User: The target is a bacterial peptidyl-prolyl cis-trans isomerase: MAEITTESGLIYEDVTPGTGDEAKAGQRVSVHYTGWLTDGTKFDSSKDRNDPFAFPLGAGHVIKGWDEGVQGMKTGGVRKLTIPPHLGYGARGAGGVIPPNATLVFEVELLQVS

The starting nanobody, numbered sequentially along its chain: QVQLQESGGGLVQAGGSLRLSCAASGSIRSITVMGWYRQAPGKEREFVAAIFSSGNTYYRDSVKGRFTISRDNAKNTVYLQMNSLKPEDTAVYYCAAGNLLMMGGFAYWGQGTQVTVSS

Modelled complex:
Amino acid sequence: MAEITTESGLIYEDVTPGTGDEAKAGQRVSVHYTGWLTDGTKFDSSKDRNDPFAFPLGAGHVIKGWDEGVQGMKTGGVRKLTIPPHLGYGARGAGGVIPPNATLVFEVELLQVS
Amino acid sequence: QVQLQESGGGLVQAGGSLRLSCAASGSIRSITVMGWYRQAPGKEREFVAAIFSSGNTYYRDSVKGRFTISRDNAKNTVYLQMNSLKPEDTAVYYCAAGNLLMMGGFAYWGQGTQVTVSS
């Protein structure tokens, strides 16, 4: 699968193409995800709690890299996102957990669009 | 939405131990990280420790090896075991919770519990 770098600097790769409904801005999506720092440290996963994460896509409720990177996924698909700092937590980081200027890596599985 | 209820603060001699608890209730499915911050008089609030739903933990360097954060998923409760306490650990300790994917980050905060370490 080829990596794609978007104009914003987001990098994504469809690990598994989805076959179902396409996720579009304005819809509510449900996903499983795992997130890592670039050193390979896993910092979060919805799979570890067996509880999908749902959010309104394109609404600014999640970090920018997710609002961009989840759009265009199809249900059943798995997409790897490499999110540069300006699409994540920027220079400030997140409360001592995510360092300043961190690049984040996510693997996102789209479960449902509604 | 989410309510955080802290307990376990108090007065302890230097070298002693305390265990703080923070119970989460309400719309807790969106919570993927819980943690502790502290604020001493005249100082900025500072990060102490956090635990993600994955089990990964993070600590401020000055408490690493002395403090342990843990989670009881059945009770939706996070604990901070504080050992080898020093007078400089004296502060109001705040439980915080949120989802770092969301723009609010640590959006929910408890009222704080006082920890006082006497020499």

Advisor: All structures and binding outcomes here are predicted rather than measured.

User: What do N56D and L101A do to the nanobody?

Advisor: Predicted affinity decreases. Originally, Asn56 hydrogen-bonds to the backbone of target Lys42, and Leu101 in CDR3 sits among target Tyr33, Phe53, Trp66 and Phe106. Alanine probably underfills that aromatic pocket, but this candidate cannot be placed reliably.

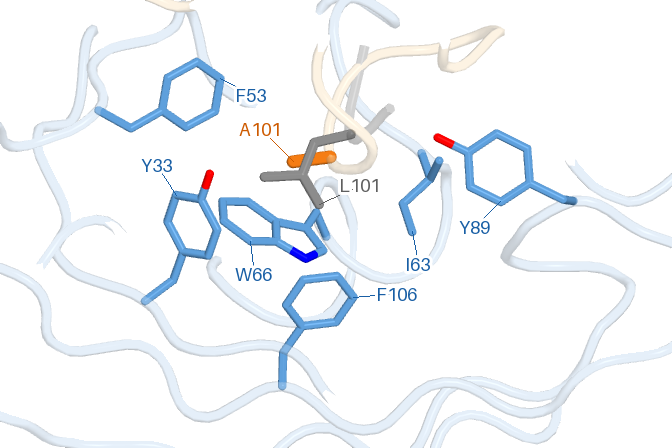
L101A beside target Tyr33, Phe53 and Trp66, with the old side chain gray, the new one orange and target residues blue. The close-ups each come from a single predicted structure, whose polar contacts are dashed; the text follows the consensus of the predictions, so the two can differ.

User: What about T32Q with F52R?

Advisor: Computed binding goes down. Thr32 in CDR1 hydrogen-bonds to target Asp44, while Phe52 in CDR2 rests against target Phe43, Asp44 and Val97. Arginine may suit that largely nonpolar patch poorly, though the new geometry is uncertain.

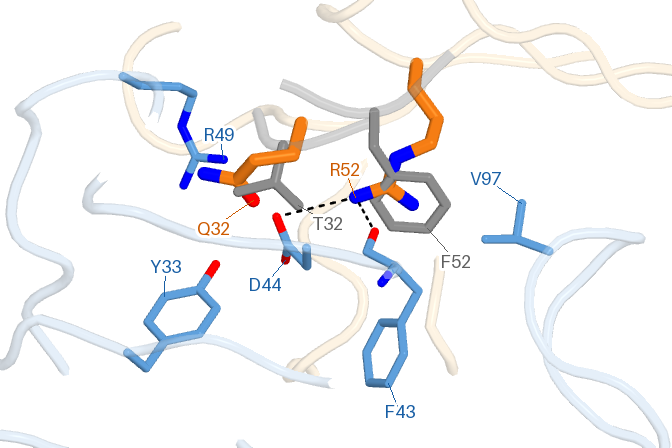
F52R and T32Q near target Phe43, Asp44 and Val97.

User: And N99F with L101I?

Advisor: A large predicted loss, with no dependable binding mode. Asn99 only grazes target Phe53, so phenylalanine might crowd the loop, or isoleucine's branching might fit the aromatic pocket badly.

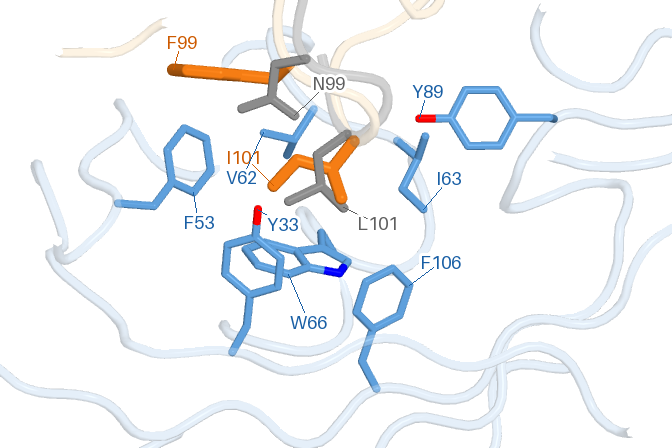
L101I and N99F near target Tyr33, Phe53 and Trp66.

User: How do M34T and Y58L fare?

Advisor: Predicted affinity increases, making this the parent sequence. Position 34 has no consistent target contact, and Leu58 touches target Val97 as tyrosine did. Elsewhere, a few contacts disappear, but binder Met102 gains a backbone hydrogen bond to target Tyr89, and binder Phe106 reaches target Val97. The benefit may be indirect.

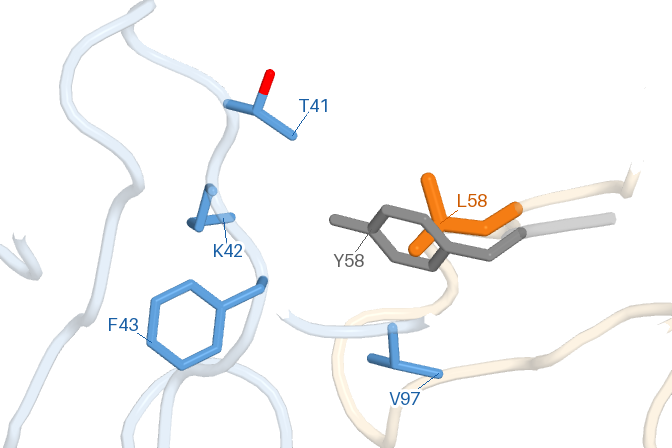
Y58L beside target Phe43 and Val97.

User: What happens with S54V and L101V?

Advisor: Computed binding goes up, and both mutations are kept. Ser54 touched only target Lys42, whereas Val54 lies along Lys42 through Ser45. Val101 retains leucine's aromatic neighbours and backbone hydrogen bond with target Ile63, and adds target Val62. Either valine could be improving the fit.

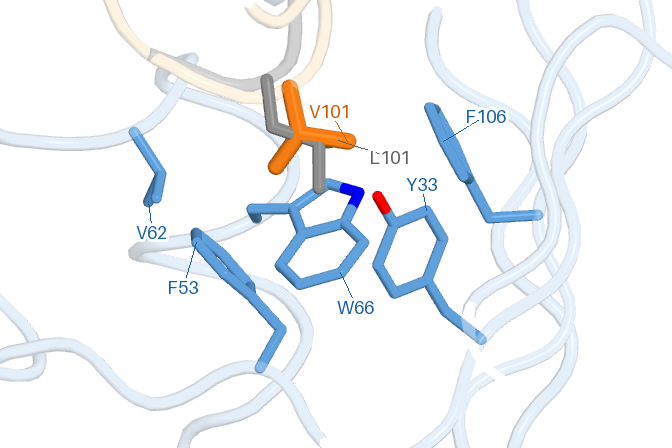
L101V among target Tyr33, Phe53, Val62, Trp66 and Phe106.

User: And F52T plus G105A?

Advisor: A predicted loss. Ala105 gains contact with target Tyr89, but Thr52 scarcely reaches target Phe43 and Val97, which phenylalanine covered. Losing the ring's hydrophobic surface probably outweighs the added methyl group.

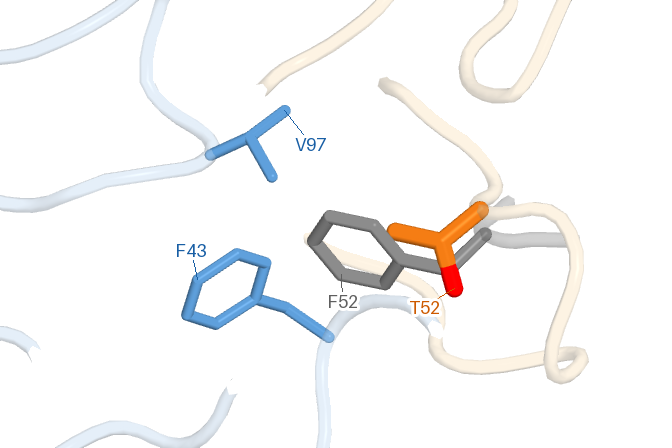
F52T beside target Phe43 and Val97.

User: What do V54L and M103E give?

Advisor: Predicted affinity decreases. Leu54 trades target Phe43 for Asp48. Glu103 keeps the backbone hydrogen bond with target His61 but loses methionine's contact with target Ile63. Each gives up a hydrophobic neighbour, a plausible cost.

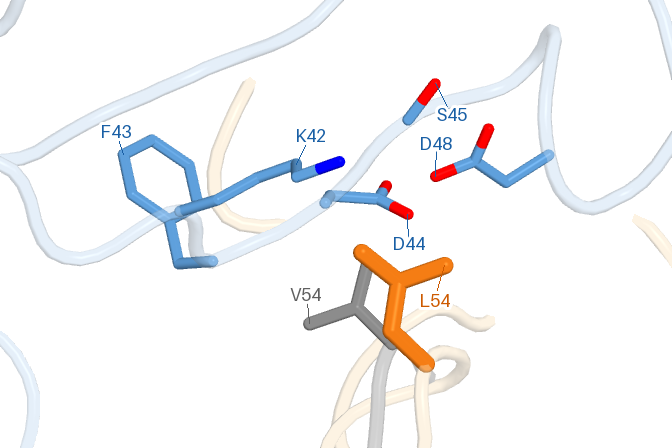
V54L near target Lys42, Phe43 and Asp48.

User: How about T32S and L58N?

Advisor: Computed binding goes down. Ser32 preserves threonine's interactions with target Asp44. Asn58 exchanges packing against target Val97 for a hydrogen bond to the backbone of target Gly96, suggesting that nonpolar contact is worth more here.

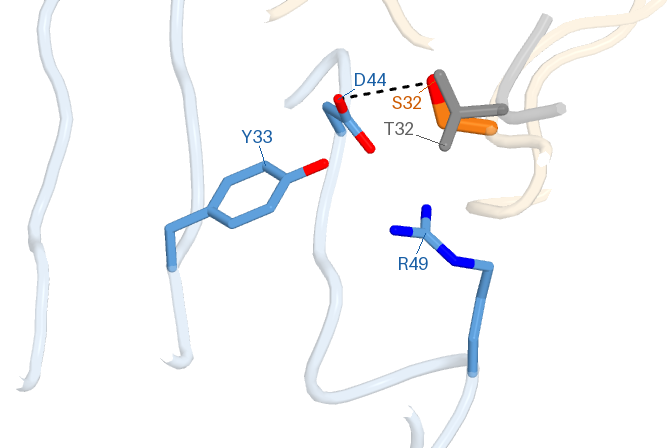
T32S near target Asp44 and Arg49.

User: And F52A with N56W?

Advisor: The result is a predicted loss. Ala52 leaves target Phe43 and Val97 nearly untouched. Trp56 covers both and shifts its hydrogen bond from the backbone of target Lys42 to that of Phe43. Other contacts rearrange too, and the new ring apparently cannot replace the old.

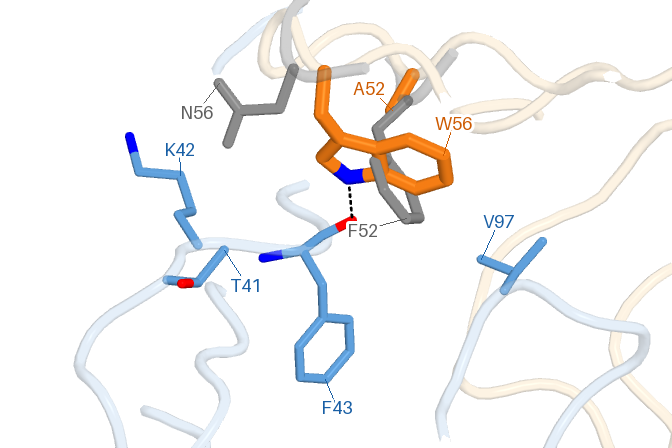
N56W and F52A near target Lys42, Phe43 and Val97.

User: What comes of S53G and V54I?

Advisor: Predicted affinity is about unchanged, so the parent sequence stays. Gly53 loses serine's hydrogen bond to target Asp44, while Ile54 keeps valine's contacts and adds target Asp48. The effects may cancel, or both may be small.

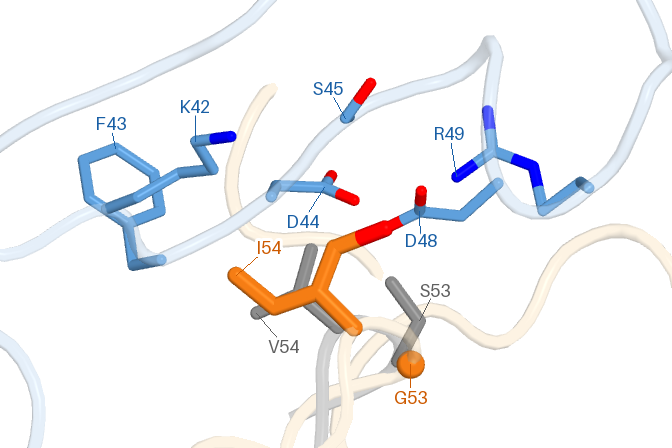
V54I and S53G near target Phe43, Asp44 and Asp48.

User: What about M102F and F106W?

Advisor: Computed binding goes down sharply. The new rings still touch target Phe53 and Val97, respectively, but two hydrogen bonds vanish: from the binder's backbone at 102 to target Tyr89, and from binder Thr32 to target Asp44. The extra bulk may displace the loops.

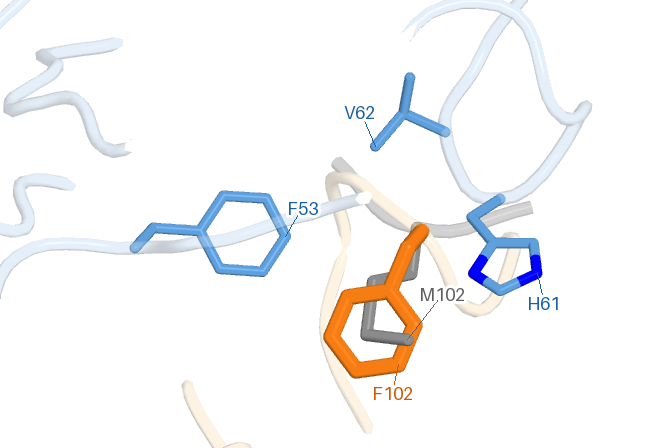
M102F beside target Phe53, His61 and Val62.

User: And L58N with L100K?

Advisor: A large predicted loss, and the candidate has no trustworthy placement. Leu100 normally nestles against target Phe43, Val97 and Ile98, where burying a charge should be costly. L58N appeared earlier in a milder loss, which casts suspicion on lysine.

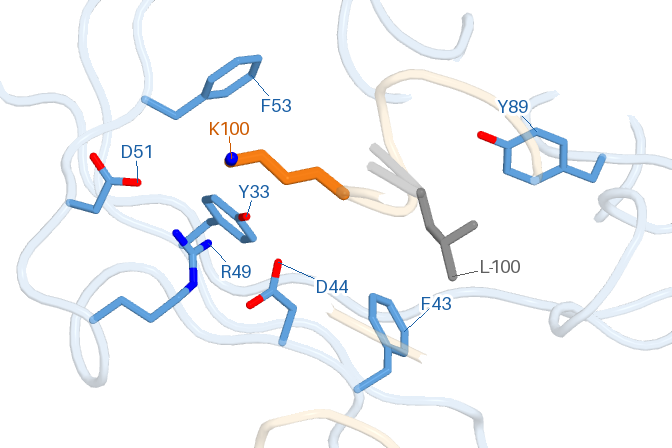
L100K near target Phe43, Asp44 and Tyr89.

User: How do N56L and M103R fare?

Advisor: A predicted gain, and both enter the parent sequence. Leu56 swaps asparagine's hydrogen bond for packing against target Thr41 and Phe43. Arg103 keeps the backbone bond with target His61, packs against target Gly60 and Lys64 instead of Val62 and Ile63, and hydrogen-bonds to the Val62 backbone. Either the nonpolar cover or the new bond could help.

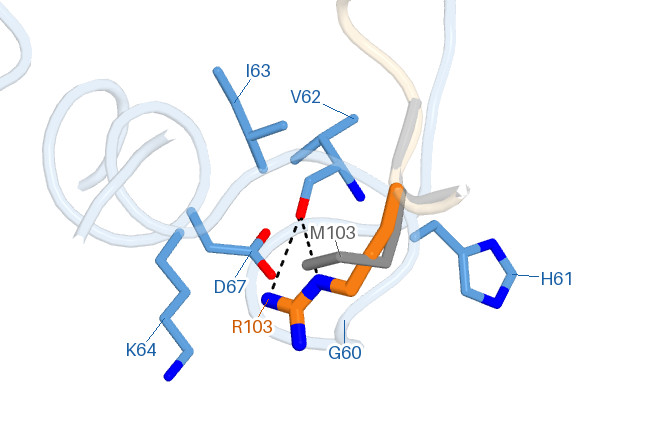
M103R beside target Gly60, His61, Val62 and Lys64.

User: What do G98I and M102Y do?

Advisor: Predicted affinity decreases greatly. Ile98, like glycine, makes no lasting target contact, and Tyr102 keeps methionine's interactions. Although binder Arg103 gains a salt bridge to target Asp67, binder positions 56, 101 and 106 lose target Phe43, Phe106 and Val97, respectively. Larger side chains may distort CDR3.

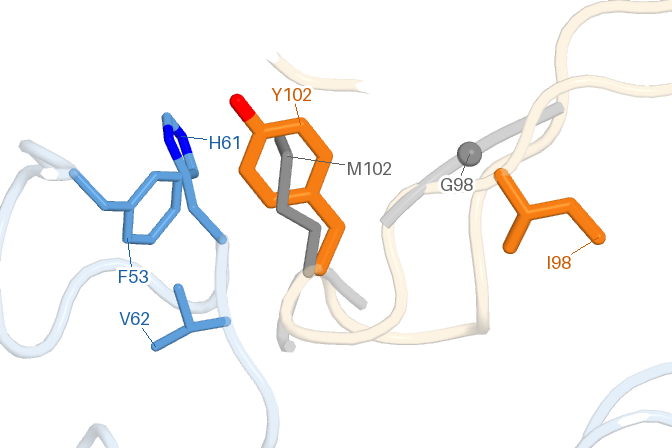
M102Y and G98I with target Phe53, His61 and Val62.

User: And L100W plus R103Y?

Advisor: Computed binding goes down steeply. Trp100 gains packing against target Tyr89 and Ala94 but leaves Phe43 and Ile98, perhaps being too large for leucine's place. Tyr103 loses all of arginine's contacts, including the backbone bond with target His61.

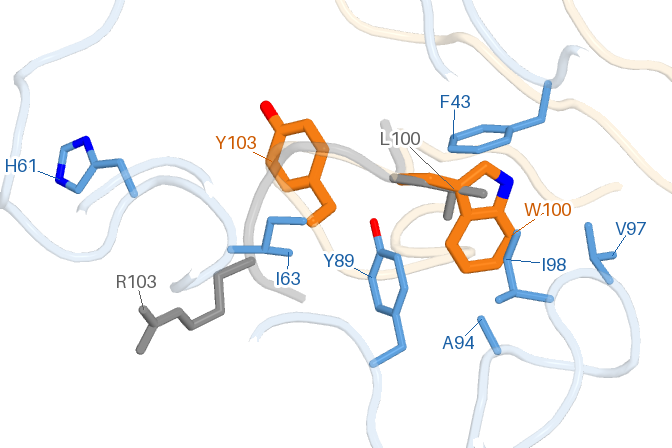
L100W and R103Y with target Phe43, His61, Tyr89 and Ile98.

User: What happens with T57I and F106L?

Advisor: Predicted affinity increases, and both mutations carry forward. Position 57 has no stable target contact before or after, Leu106 touches target Val97 as phenylalanine did, and binder Phe47 loses that same valine. These contacts do not explain the gain.

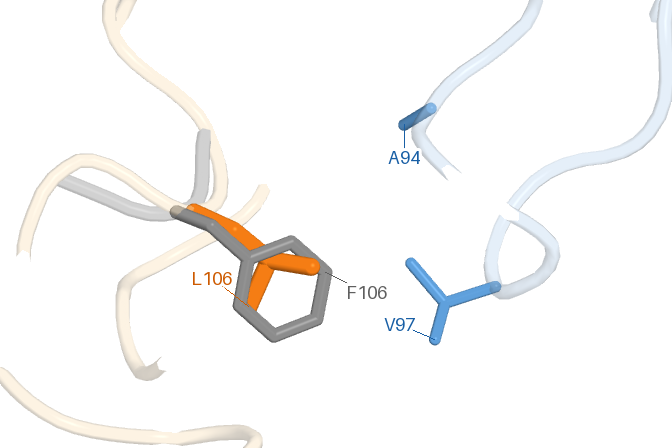
F106L beside target Ala94 and Val97.

User: How about L56N and V101I?

Advisor: A large predicted loss. Asn56 trades leucine's packing for its original bond to target Lys42. Ile101 keeps valine's contacts, but binder Leu100 stops packing against target Tyr89. Both candidates carrying Ile101 fare badly, hinting at a shape mismatch, though neither isolates it.

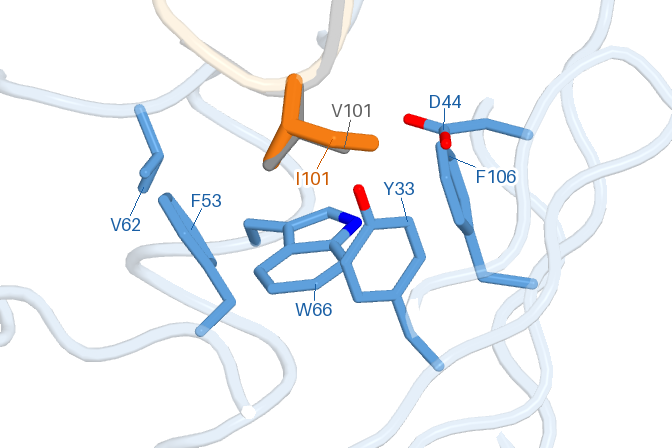
V101I among target Tyr33, Phe53, Val62 and Trp66.

User: And F52M with V101N?

Advisor: Predicted affinity decreases markedly. Met52 still reaches target Phe43 and Val97, but Asn101 loses target Tyr33 and Val62. A polar amide probably gets little in return for shedding water in this aromatic pocket.

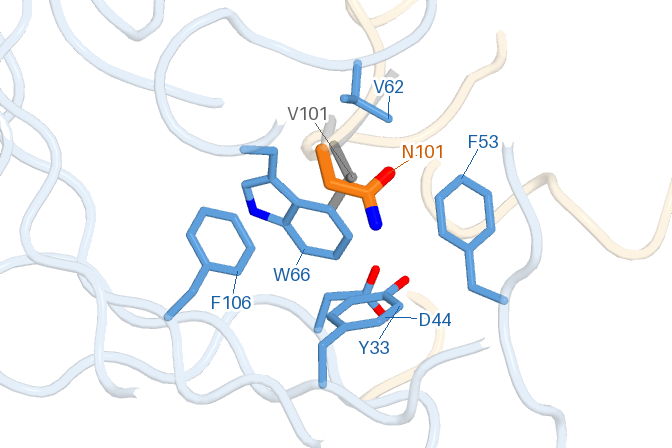
V101N among target Tyr33, Phe53, Val62 and Trp66.

User: What do V54A and M102R give?

Advisor: Computed binding goes down. Ala54 retains only target Asp44 from the stretch valine covered. Arg102 keeps methionine's contacts but brings a charge near target Phe53. Lost packing is the more visible explanation, though either mutation could contribute.

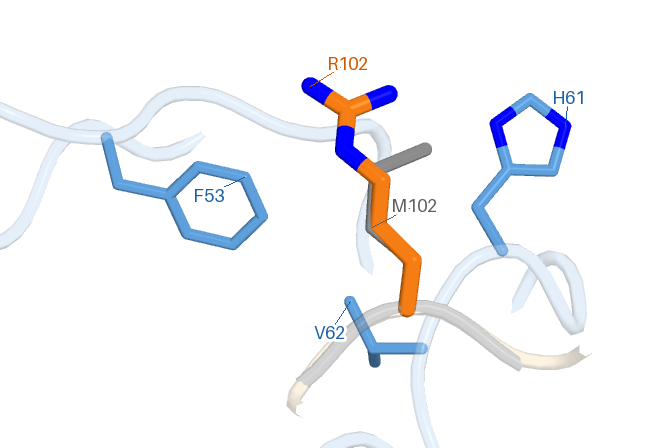
M102R beside target Phe53, His61 and Val62.

User: Which candidate is best overall?

Advisor: The one carrying M34T, S54V, N56L, T57I, Y58L, L101V, M103R and F106L, with a confidently modelled interface and a large predicted gain over the start: QVQLQESGGGLVQAGGSLRLSCAASGSIRSITVTGWYRQAPGKEREFVAAIFSVGLILYRDSVKGRFTISRDNAKNTVYLQMNSLKPEDTAVYYCAAGNLVMRGGLAYWGQGTQVTVSS

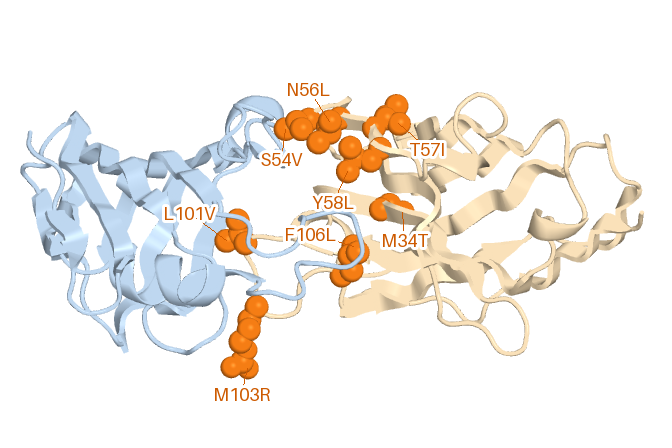
The whole final complex, target pale blue and binder pale orange, with side chains that differ from the start as orange spheres.

User: What does this target want from a binder?

Advisor: The predictions favor closely fitted hydrophobic side chains, supported by backbone hydrogen bonds. In CDR3, that means compact Val101 in the aromatic pocket, Leu100 against target Phe43, Tyr89, Val97 and Ile98, and flexible Met102 on target Phe53. Arg103 pairs its backbone with target His61, and Leu106 meets target Val97.

In CDR2, they favor a large nonpolar residue such as Phe52, valine or perhaps isoleucine at 54, and leucines at 56 and 58, together covering target Thr41 through Ser45 and Val97. Polar support comes from binder Arg29, salt-bridged to target Asp51, and binder Tyr37, hydrogen-bonded to the backbone of target Gly95, though neither is varied.

They disfavor small residues at 52, asparagine at 58, lysine or tryptophan at 100, alanine, isoleucine or asparagine at 101, aromatic rings at 102, and glutamate or tyrosine at 103. Because the mutations come in pairs, each individual preference remains an inference.